# Minibinder variants against a dinitrogenase cofactor biosynthesis protein

This site posed a problem of mixed chemistry. Built mostly from loops, it placed nonpolar patches and exposed backbone beside an arginine and a pair of adjacent aspartates, so a binder had to cover greasy surface while accommodating charges of both signs. The target was a dinitrogenase iron-molybdenum cofactor biosynthesis domain-containing protein from Desulfovibrionaceae, possibly a single domain of it. All structures and binding effects described here were computed rather than measured.

Target sequence: MEKILIPLLGKELAPRFDLAAEVLVVSIIRETSAMGRVEEKNVAIENPSAESMCRAAVSEGIQTVICAGIEKEFFDFLEWKGIRVVDDICGPADIVLEAYLGGRIAHGQNYYQETK

Starting minibinder, 87 residues: SRAAFAAYELTPEEYEEFAAEFLRAMGGRANFRSPTDAKTIVRIALHQAVRELFGDEPSANPTEEDRRRVRRELRRALRRDAREFRR

In silico complex, binder last:
């Protein structure tokens, strides 16, 4: 099972990792067949800060963070904790998640333009 | 729709200018992991500004005034974010 965290602003990726008041936590269960299972939940962050976001990522058992802007200090902390960070991503969260599930996510991708 | 948002898109030069302005408002102390993060933040802020002003279905034919309103809101939001929510 893989768990990913996506900081949110409404239905889109938040501009800053450390300022999001809501995150999407996605649990991905990959079977030996192509039939995987995906479970999503929205989690509120009551006092947004880098510390609360990093704590949420650790406590939720996150393996991968997908985000837009992140300062190097927090990037390095997450990687030190064994959490992979794919940063410099923007767009609607549902499209970003779809791209991740399809193995297409890459650093610096703009998903606002993927609908046409 | 996302196609309608294209009518509000910034030029590449404007992205550089807004990103530079955002970084100056951060006081030159921001240490983003990626050198393109500031432009990505500007892009997100642009989409939010359009949605804030005109909702989820903005006109595909914005007036000159509409475009000025978006840029004004974008600048205001970026300066607020740089000063209020840095940490």
């Amino acid at each position: 099972m893989e768990k990913i965290l996506i900081p949110l602003l409404g239905k889109e990726l938040a501009p800053r990792f450390d300022l999001a008041a809501e995150v999407l936590v996605v649990s991905i269960i990959r079977e030996t067949s192509a039939m995987g299972r995906v479970e999503e939940k929205n989690v509120a962050i009551e006092n947004p800060s880098a510390e609360s976001m990093c704590r949420a990522a650790v406590s939720e058992g996150i393996q991968t963070v997908i985000c837009a802007g992140i300062e190097k200090e927090f990037f390095d902390f997450l990687e030190w904790k064994g959490i992979r960070v794919v940063d410099d991503i923007c767009g609607p969260a549902d499209i970003v998640l779809e791209a991740y599930l399809g193995g297409r996510i890459a650093h610096g991708q703009n998903y606002y333009q993927e609908t046409k | 729709s996302r196609a309608a948002f294209a009518a509000y898109e910034l030029t590449p030069e404007e992205y550089e200018e807004f990103a530079a302005e955002f970084l100056r408002a951060m006081g030159g102390r921001a240490n983003f992991r990626s050198p393109t993060d500031a432009k990505t933040i500007v892009r997100i802020a642009l989409h939010q500004a359009v949605r804030e002003l005109f909702g989820d279905e903005p006109s595909a034919n914005p007036t000159e005034e509409d475009r000025r309103r978006v840029r004004r809101e974008l600048r205001r939001a970026l300066r607020r974010d740089a000063r209020e929510f840095r940490r």

Residues belong to the binder unless identified as the target's. In the starting model, a loop carrying N31, F32 and R33 ran along the target's G69 to K72. Helix 3 crossed the target's D88, C90, P15 and Y112, and helix 4 reached the target's L19. Each variant was made from and compared with the baseline, meaning the best design up to that point.

## A3D/T40L

This pair was predicted to diminish binding sharply. A3, in helix 1, had no steady target contact, whereas T40, in helix 3, sat against the target's A68, D88 and C90 and hydrogen-bonded to that aspartate. Leucine is larger and lacks a hydroxyl, a plausible mismatch, but the variant could not be placed reliably and neither change was isolated.

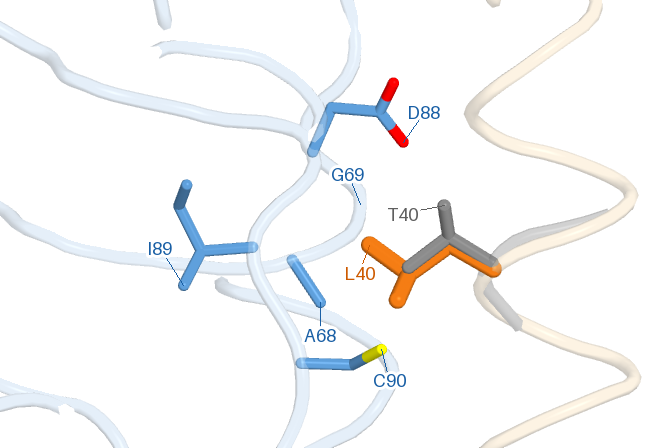
T40L is overlaid on the earlier pose near the target's A68, D88 and C90, with the old side chain gray, the new one orange and target residues blue. These views use one predicted model apiece and draw its polar contacts as dashes; the discussion ignores those that don't recur across predictions.

## R33N/H47Y

Together, R33N and H47Y were predicted to diminish binding greatly. R33 had made a backbone hydrogen bond to the target's I70, lain against target F75 and formed a salt bridge with target D87. H47, in helix 3, had met the target's Y112. Short, neutral asparagine cannot supply that salt bridge, though without a dependable pose the loss could not be assigned to either change.

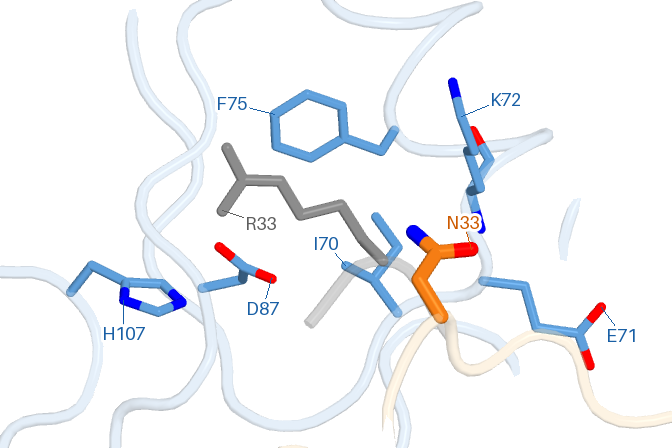
R33N is superimposed on the earlier pose beside the target's I70, F75 and D87.

## F32Y/R51S

The F32Y/R51S variant was predicted to diminish binding. F32 had covered the target's G69, I70 and E71, while R51, in helix 3, had paired with the target's E12. An added hydroxyl may have suited the ring's position poorly, or the missing charge pair may have mattered. The modelled complex was too uncertain to tell.

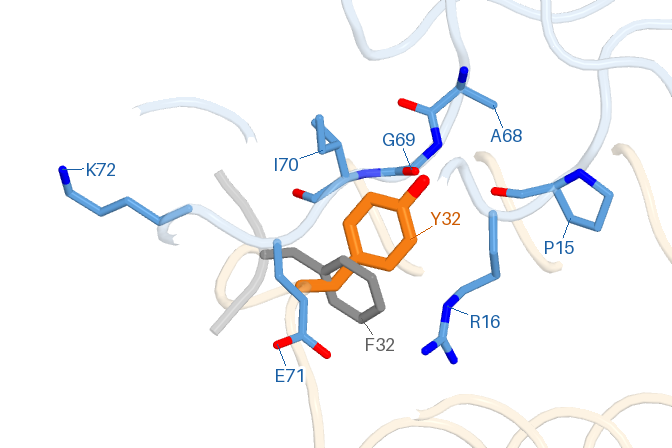
F32Y appears on the earlier pose with the target's R16, G69, I70 and E71.

## A3L

On its own, A3L was predicted to diminish binding. The helix 1 alanine had made no consistent contact with the target, and the leucine variant had no trustworthy pose, so contacts did not explain the result.

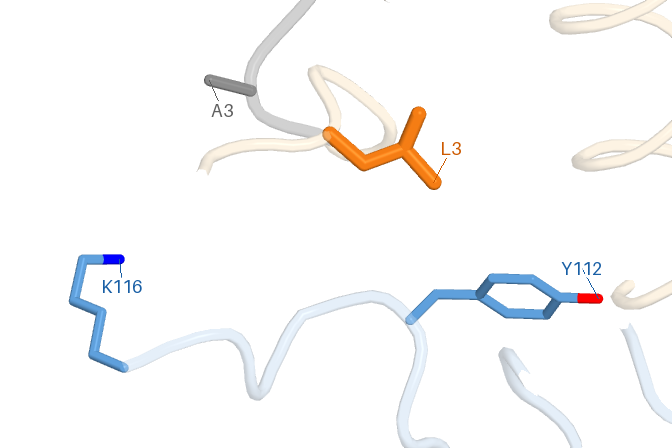
A3L is shown with the target's Y112 and K116.

## R33W

Replacing R33 with tryptophan was predicted to diminish binding severely. Although no reliable pose emerged, this single change showed that the loop position was sensitive in itself. Arginine's flexible stem and charged tip had served both F75 and D87 on the target, and a rigid, neutral indole probably could not do both jobs.

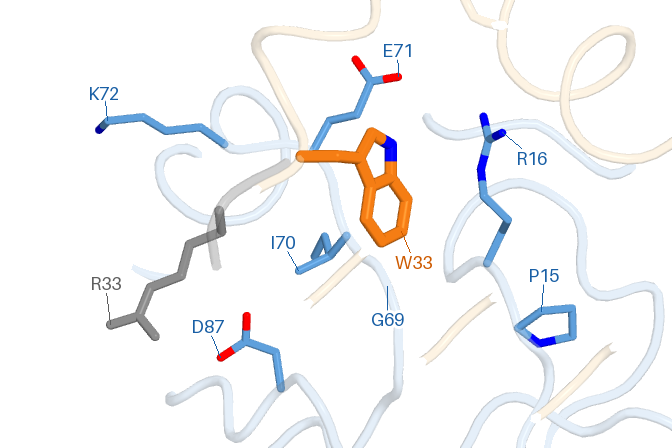
R33W is laid onto the earlier pose near the target's I70, K72 and D87.

## D81L/F85A

These helix 4 changes were predicted to boost binding greatly, and the variant became the baseline. D81 had only grazed the target's R16, whereas L81 settled against the target's P15. F85 had rested on the target's L19, while A85 just brushed that residue and target R16. M26, in helix 2, also gained contact with that arginine.

Leucine suits a proline ring better than a carboxylate does, and removing the phenyl group may have let the helix sit differently. Neither change was tested alone, so the gain belonged to the pair.

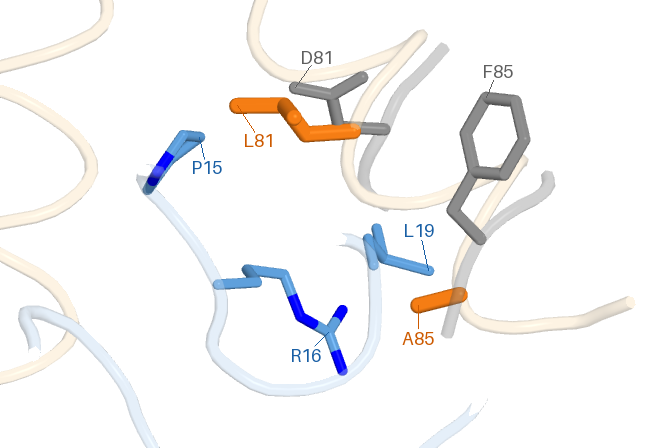
D81L and F85A are shown with the target's P15, R16 and L19.

## T40H/E84V

Combining T40H with E84V was predicted to diminish binding markedly. T40 had been closely engaged with the target's A68, D88 and C90, while E84, in helix 4, had scarcely reached the target's L19. Crowding by histidine was one possible cause, and valine's low helix propensity another. The variant's placement was too doubtful to separate them.

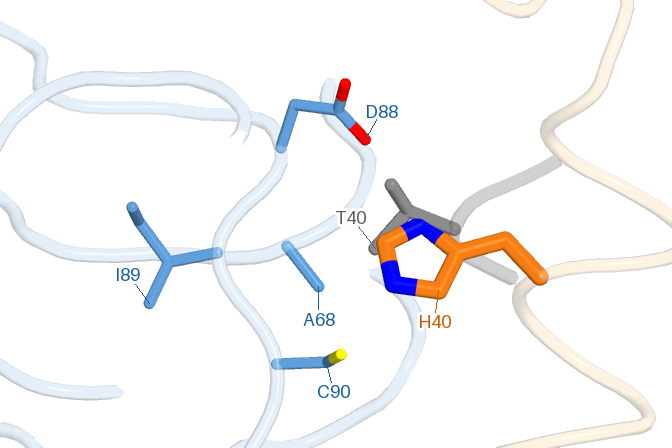
T40H is drawn among the target's A68, D88, I89 and C90.

## M26W/H47Y

M26W with H47Y was predicted to diminish binding substantially. W26 still lay against the target's R16 and Y47 against the target's Y112, as their predecessors had. Elsewhere, R43 lost contact with target Y112 and Q48 with target L9. The larger rings found no new partners, and one or both may have disturbed the seating of helix 3.

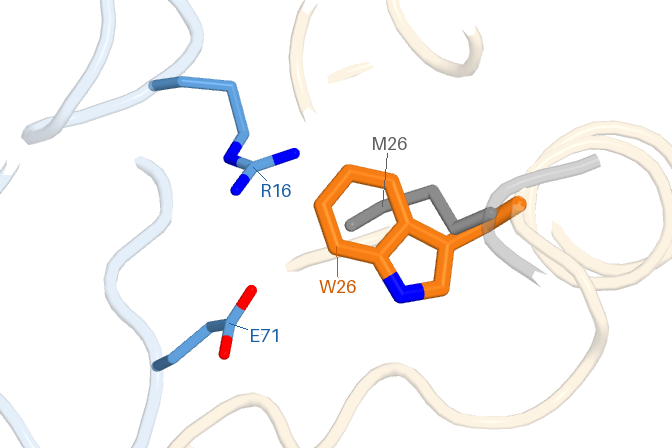
M26W appears beside the target's R16 and E71.

## F22Y

Tyrosine in place of F22 was predicted to boost binding and was carried forward. The helix 2 phenylalanine had hardly touched the target's R16, but Y22 hydrogen-bonded to it. A85 gained packing against the same arginine as M26 lost it. The likely benefit was a hydroxyl able to accept a hydrogen bond from the guanidinium group, with the ring preserved.

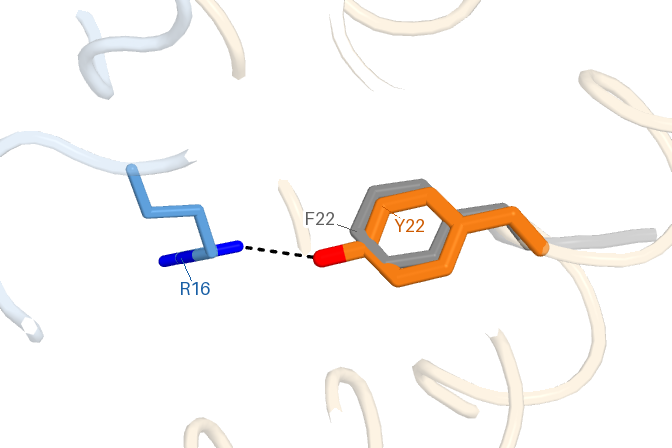
F22Y is shown with the target's R16.

## A45L

The helix 3 change A45L was predicted to boost binding, and it joined the baseline. Alanine had made no lasting target contact, while leucine reached the target's P15. It probably extended the nonpolar cover that I41, I44 and L81 gave this proline.

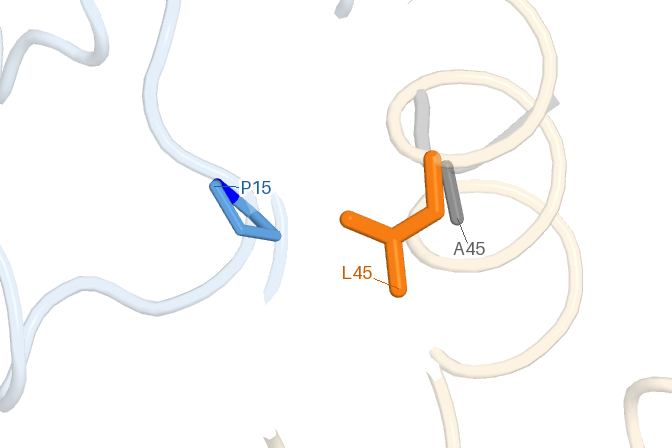
A45L is drawn next to the target's P15.

## N31R/H47R

Arginines at positions 31 and 47 were predicted to diminish binding strongly. The backbone hydrogen bond from N31 to the target's K72 disappeared, leaving R31 skimming target E71. R47 formed a salt bridge with target D88 in place of histidine's contact with target Y112. The pose shifted, R33 lost a hydrogen bond it had by then made to target H107, and R43 left target Y112. The new charge pair apparently could not repay those losses.

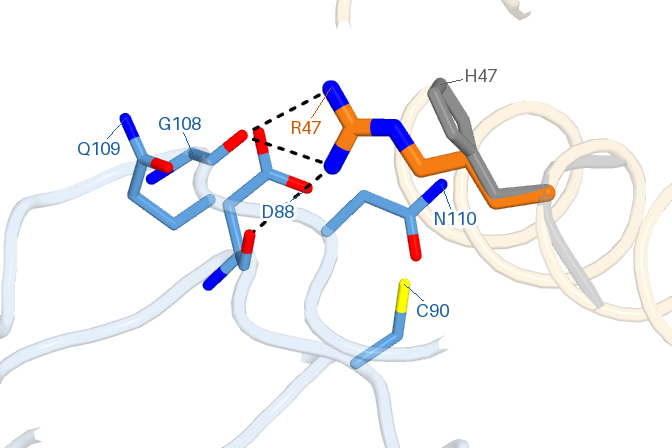
H47R is shown near the target's D88, C90 and N110, with the old binder laid onto the new pose.

## T40H

Made alone, T40H was predicted to diminish binding. Histidine hydrogen-bonded to both the backbone and side chain of the target's D88 and touched target C90 and G108, but gave up threonine's contact with target A68. S34 switched from target H107 to target D88, D37 gained a backbone hydrogen bond with that aspartate, and I41 lost target G69. Because hydrogen bonding persisted, threonine's advantage seemed to lie in its compact shape.

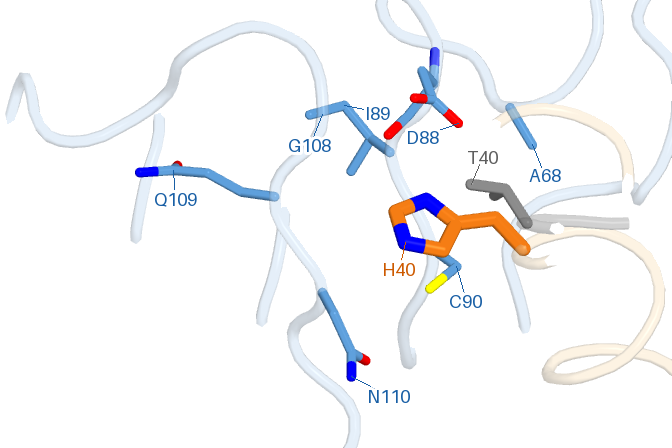
T40H appears with the target's A68, D88, C90 and G108.

## F32D/L81P

The F32D/L81P pair was predicted to diminish binding drastically. F32 had contacted the target's R16 and G69 to E71, whereas D32 held no steady contact. L81 had covered the target's P15 and R16, but in a different overall pose P81 met target W80. Both changes were plausible causes, since aspartate replaced a broad nonpolar face with a charge and proline tends to break helices.

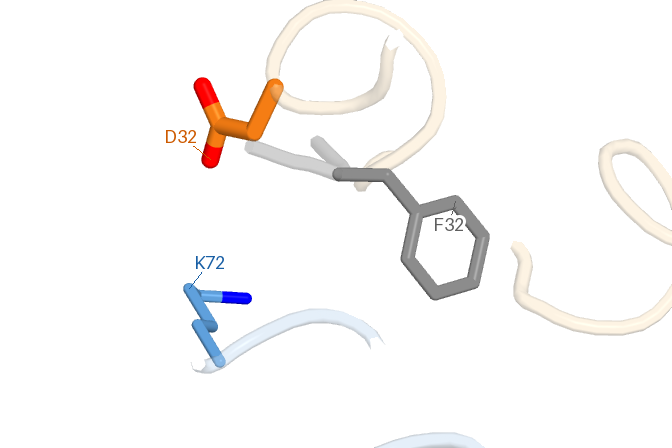
F32D is drawn with the target's K72, the old binder superimposed on the new pose.

## Y22E

Glutamate at position 22 was predicted to diminish binding. Tyrosine's hydrogen bond to the target's R16 vanished, and E22 found no stable partner. L81 and E84 gained contact with target L19, while F32 lost target G69 and A85 lost target R16. Although its charge complemented arginine, glutamate was probably too short to stand in for tyrosine.

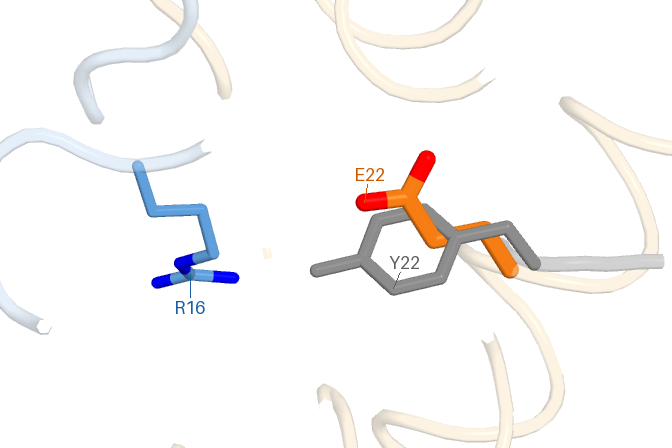
Y22E appears alongside the target's R16.

## Q48S

Q48S was predicted to leave binding about the same and was not kept. The helix 3 glutamine had touched the target's L9 and hydrogen-bonded to target E12, while serine only grazed that leucine. S34 moved from target H107 to target D88, and T40 and I41 lost the target's A68 and G69, respectively. The glutamine's contacts seemed dispensable, or else were offset by the rearrangement.

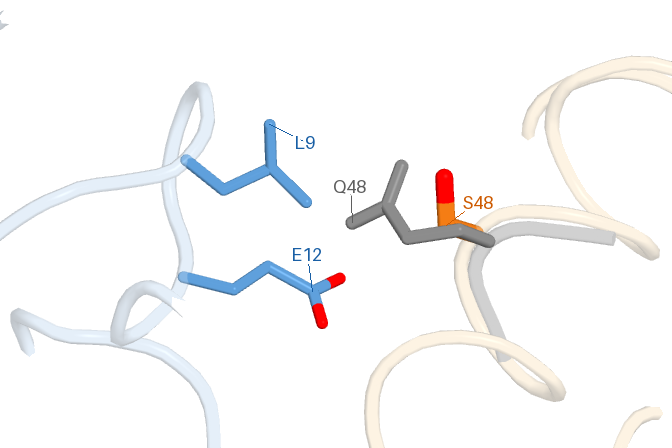
Q48S is shown with the target's L9 and E12.

## S34R/R67L

Predicted binding was essentially unchanged by S34R/R67L, so the baseline stood. In the loop, R34 kept serine's hydrogen bond to the target's H107, lay against target D87 and D88, and formed a salt bridge with the former. R33 meanwhile lost its own links to the target's D87 and H107, suggesting that one arginine had merely taken over from another. Position 67, in helix 4, had no steady target contact with either side chain.

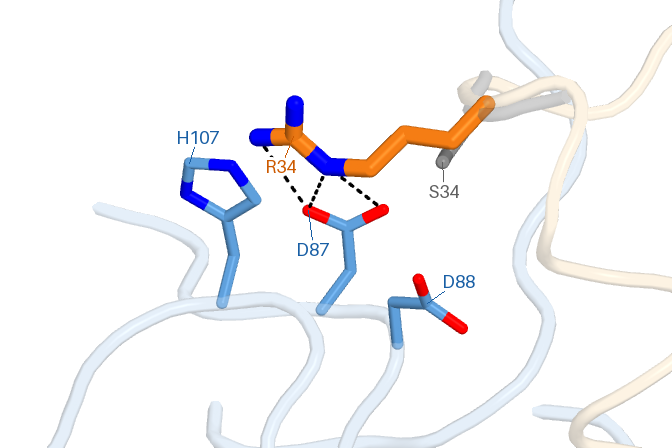
S34R is drawn beside the target's D87, D88 and H107.

## D37A/H47N

These helix 3 changes were predicted to boost binding, and both entered the baseline. D37 had touched the target's G69 while holding a negative charge close to target D87 and D88. A37 made only glancing contacts, and N47 kept histidine's packing against target Y112. R33 gained target K72 and S34 moved from target H107 to target D88, while T40 lost target A68 and I41 lost target G69. Relief of charge repulsion was the simplest inference, although a contribution from H47N could not be excluded.

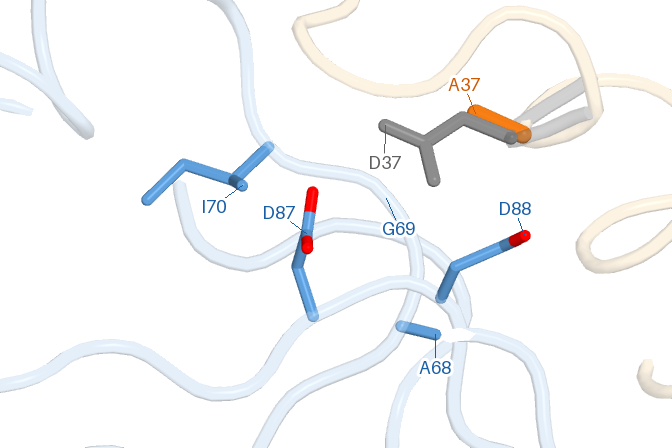
D37A appears with the target's G69, D87 and D88.

## R33I/E84L

R33I together with E84L was predicted to diminish binding. R33 had engaged the target's I70, K72, F75, D87 and H107, whereas I33 met only target E71. The neighbouring loop loosened too, with N31 losing its backbone bond to target K72 and F32 losing target R16 and G69. L84, like the glutamate before it, hardly reached target L19. The contacts therefore pointed toward R33I, without isolating it.

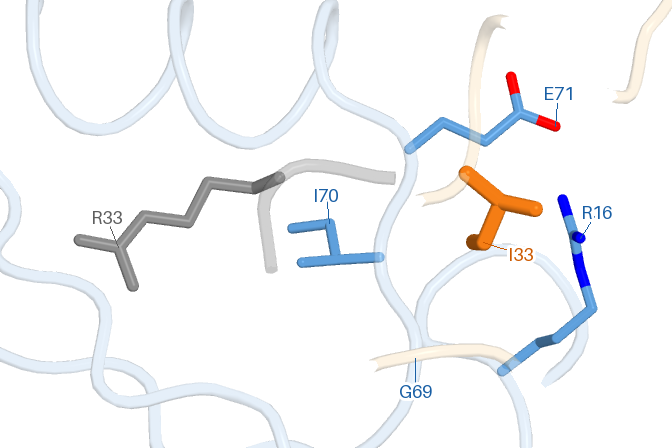
R33I is shown near the target's R16, G69, I70 and E71, with the old binder overlaid on the new pose.

## L45I

Exchanging L45 for isoleucine was predicted to make no appreciable difference to binding, and leucine stayed. In this baseline L45 only brushed the target's P15. I45 packed against it, and Q48 regained a hydrogen bond to target E12, but these contacts brought no evident advantage. Either aliphatic side chain appeared acceptable.

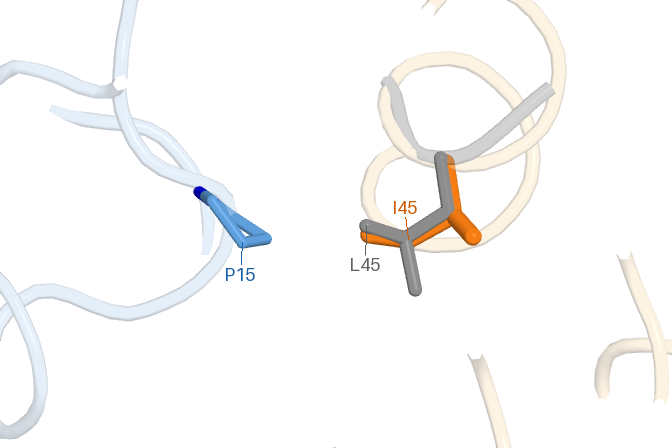
L45I is drawn with the target's P15.

## The resulting design

The best design overall carried F22Y/D37A/A45L/H47N/D81L/F85A. Together these changes were predicted to boost binding greatly over the start, and the interface was modelled with confidence.

Final sequence: SRAAFAAYELTPEEYEEFAAEYLRAMGGRANFRSPTAAKTIVRILLNQAVRELFGDEPSANPTEEDRRRVRRELRRALRRLAREARR

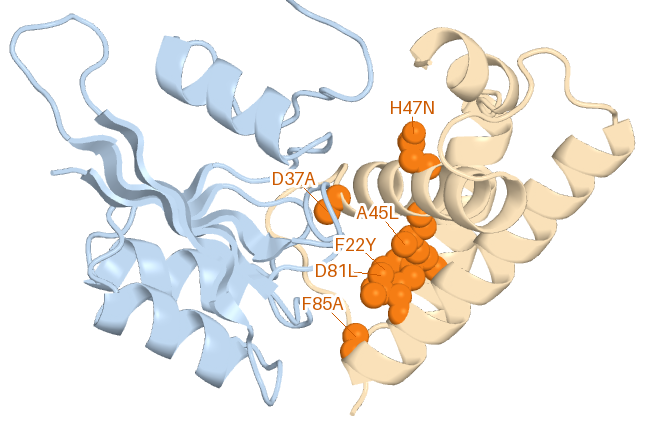
The whole final complex is shown with the target pale blue, the binder pale orange and the side chains that differ from the start as orange spheres.

## What this target wants from a binder

The predictions favored a loop whose backbone, at N31 and R33, paired with the target's K72 and I70. Phenylalanine at 32 supplied a flat packing surface, and arginine at 33 reached the target's D87 and H107. Beside the target's aspartates, the preferred designs had a compact hydrogen-bonding threonine at 40 and a small neutral residue at 37, the latter tested only together with asparagine at 47.

Around the target's P15, the models favored aliphatic side chains: I41, I44, leucine or isoleucine at 45, and leucine at 81 paired with alanine at 85. Tyrosine at 22 suited the target's R16. R43, I44 and N47 covered the target's Y112, and R51 paired with target E12, while positions 34 and 48 tolerated the substitutions tried.

The predictions argued against bulkier residues at 40, replacement of F32 or R33, glutamate at 22 and leucine at 3. Large residues at 47, proline at 81 and an acid at 37 were also suspect, though only on the evidence of paired changes. Added hydrogen bonds or salt bridges were no guarantee of better predicted binding when they displaced existing contacts.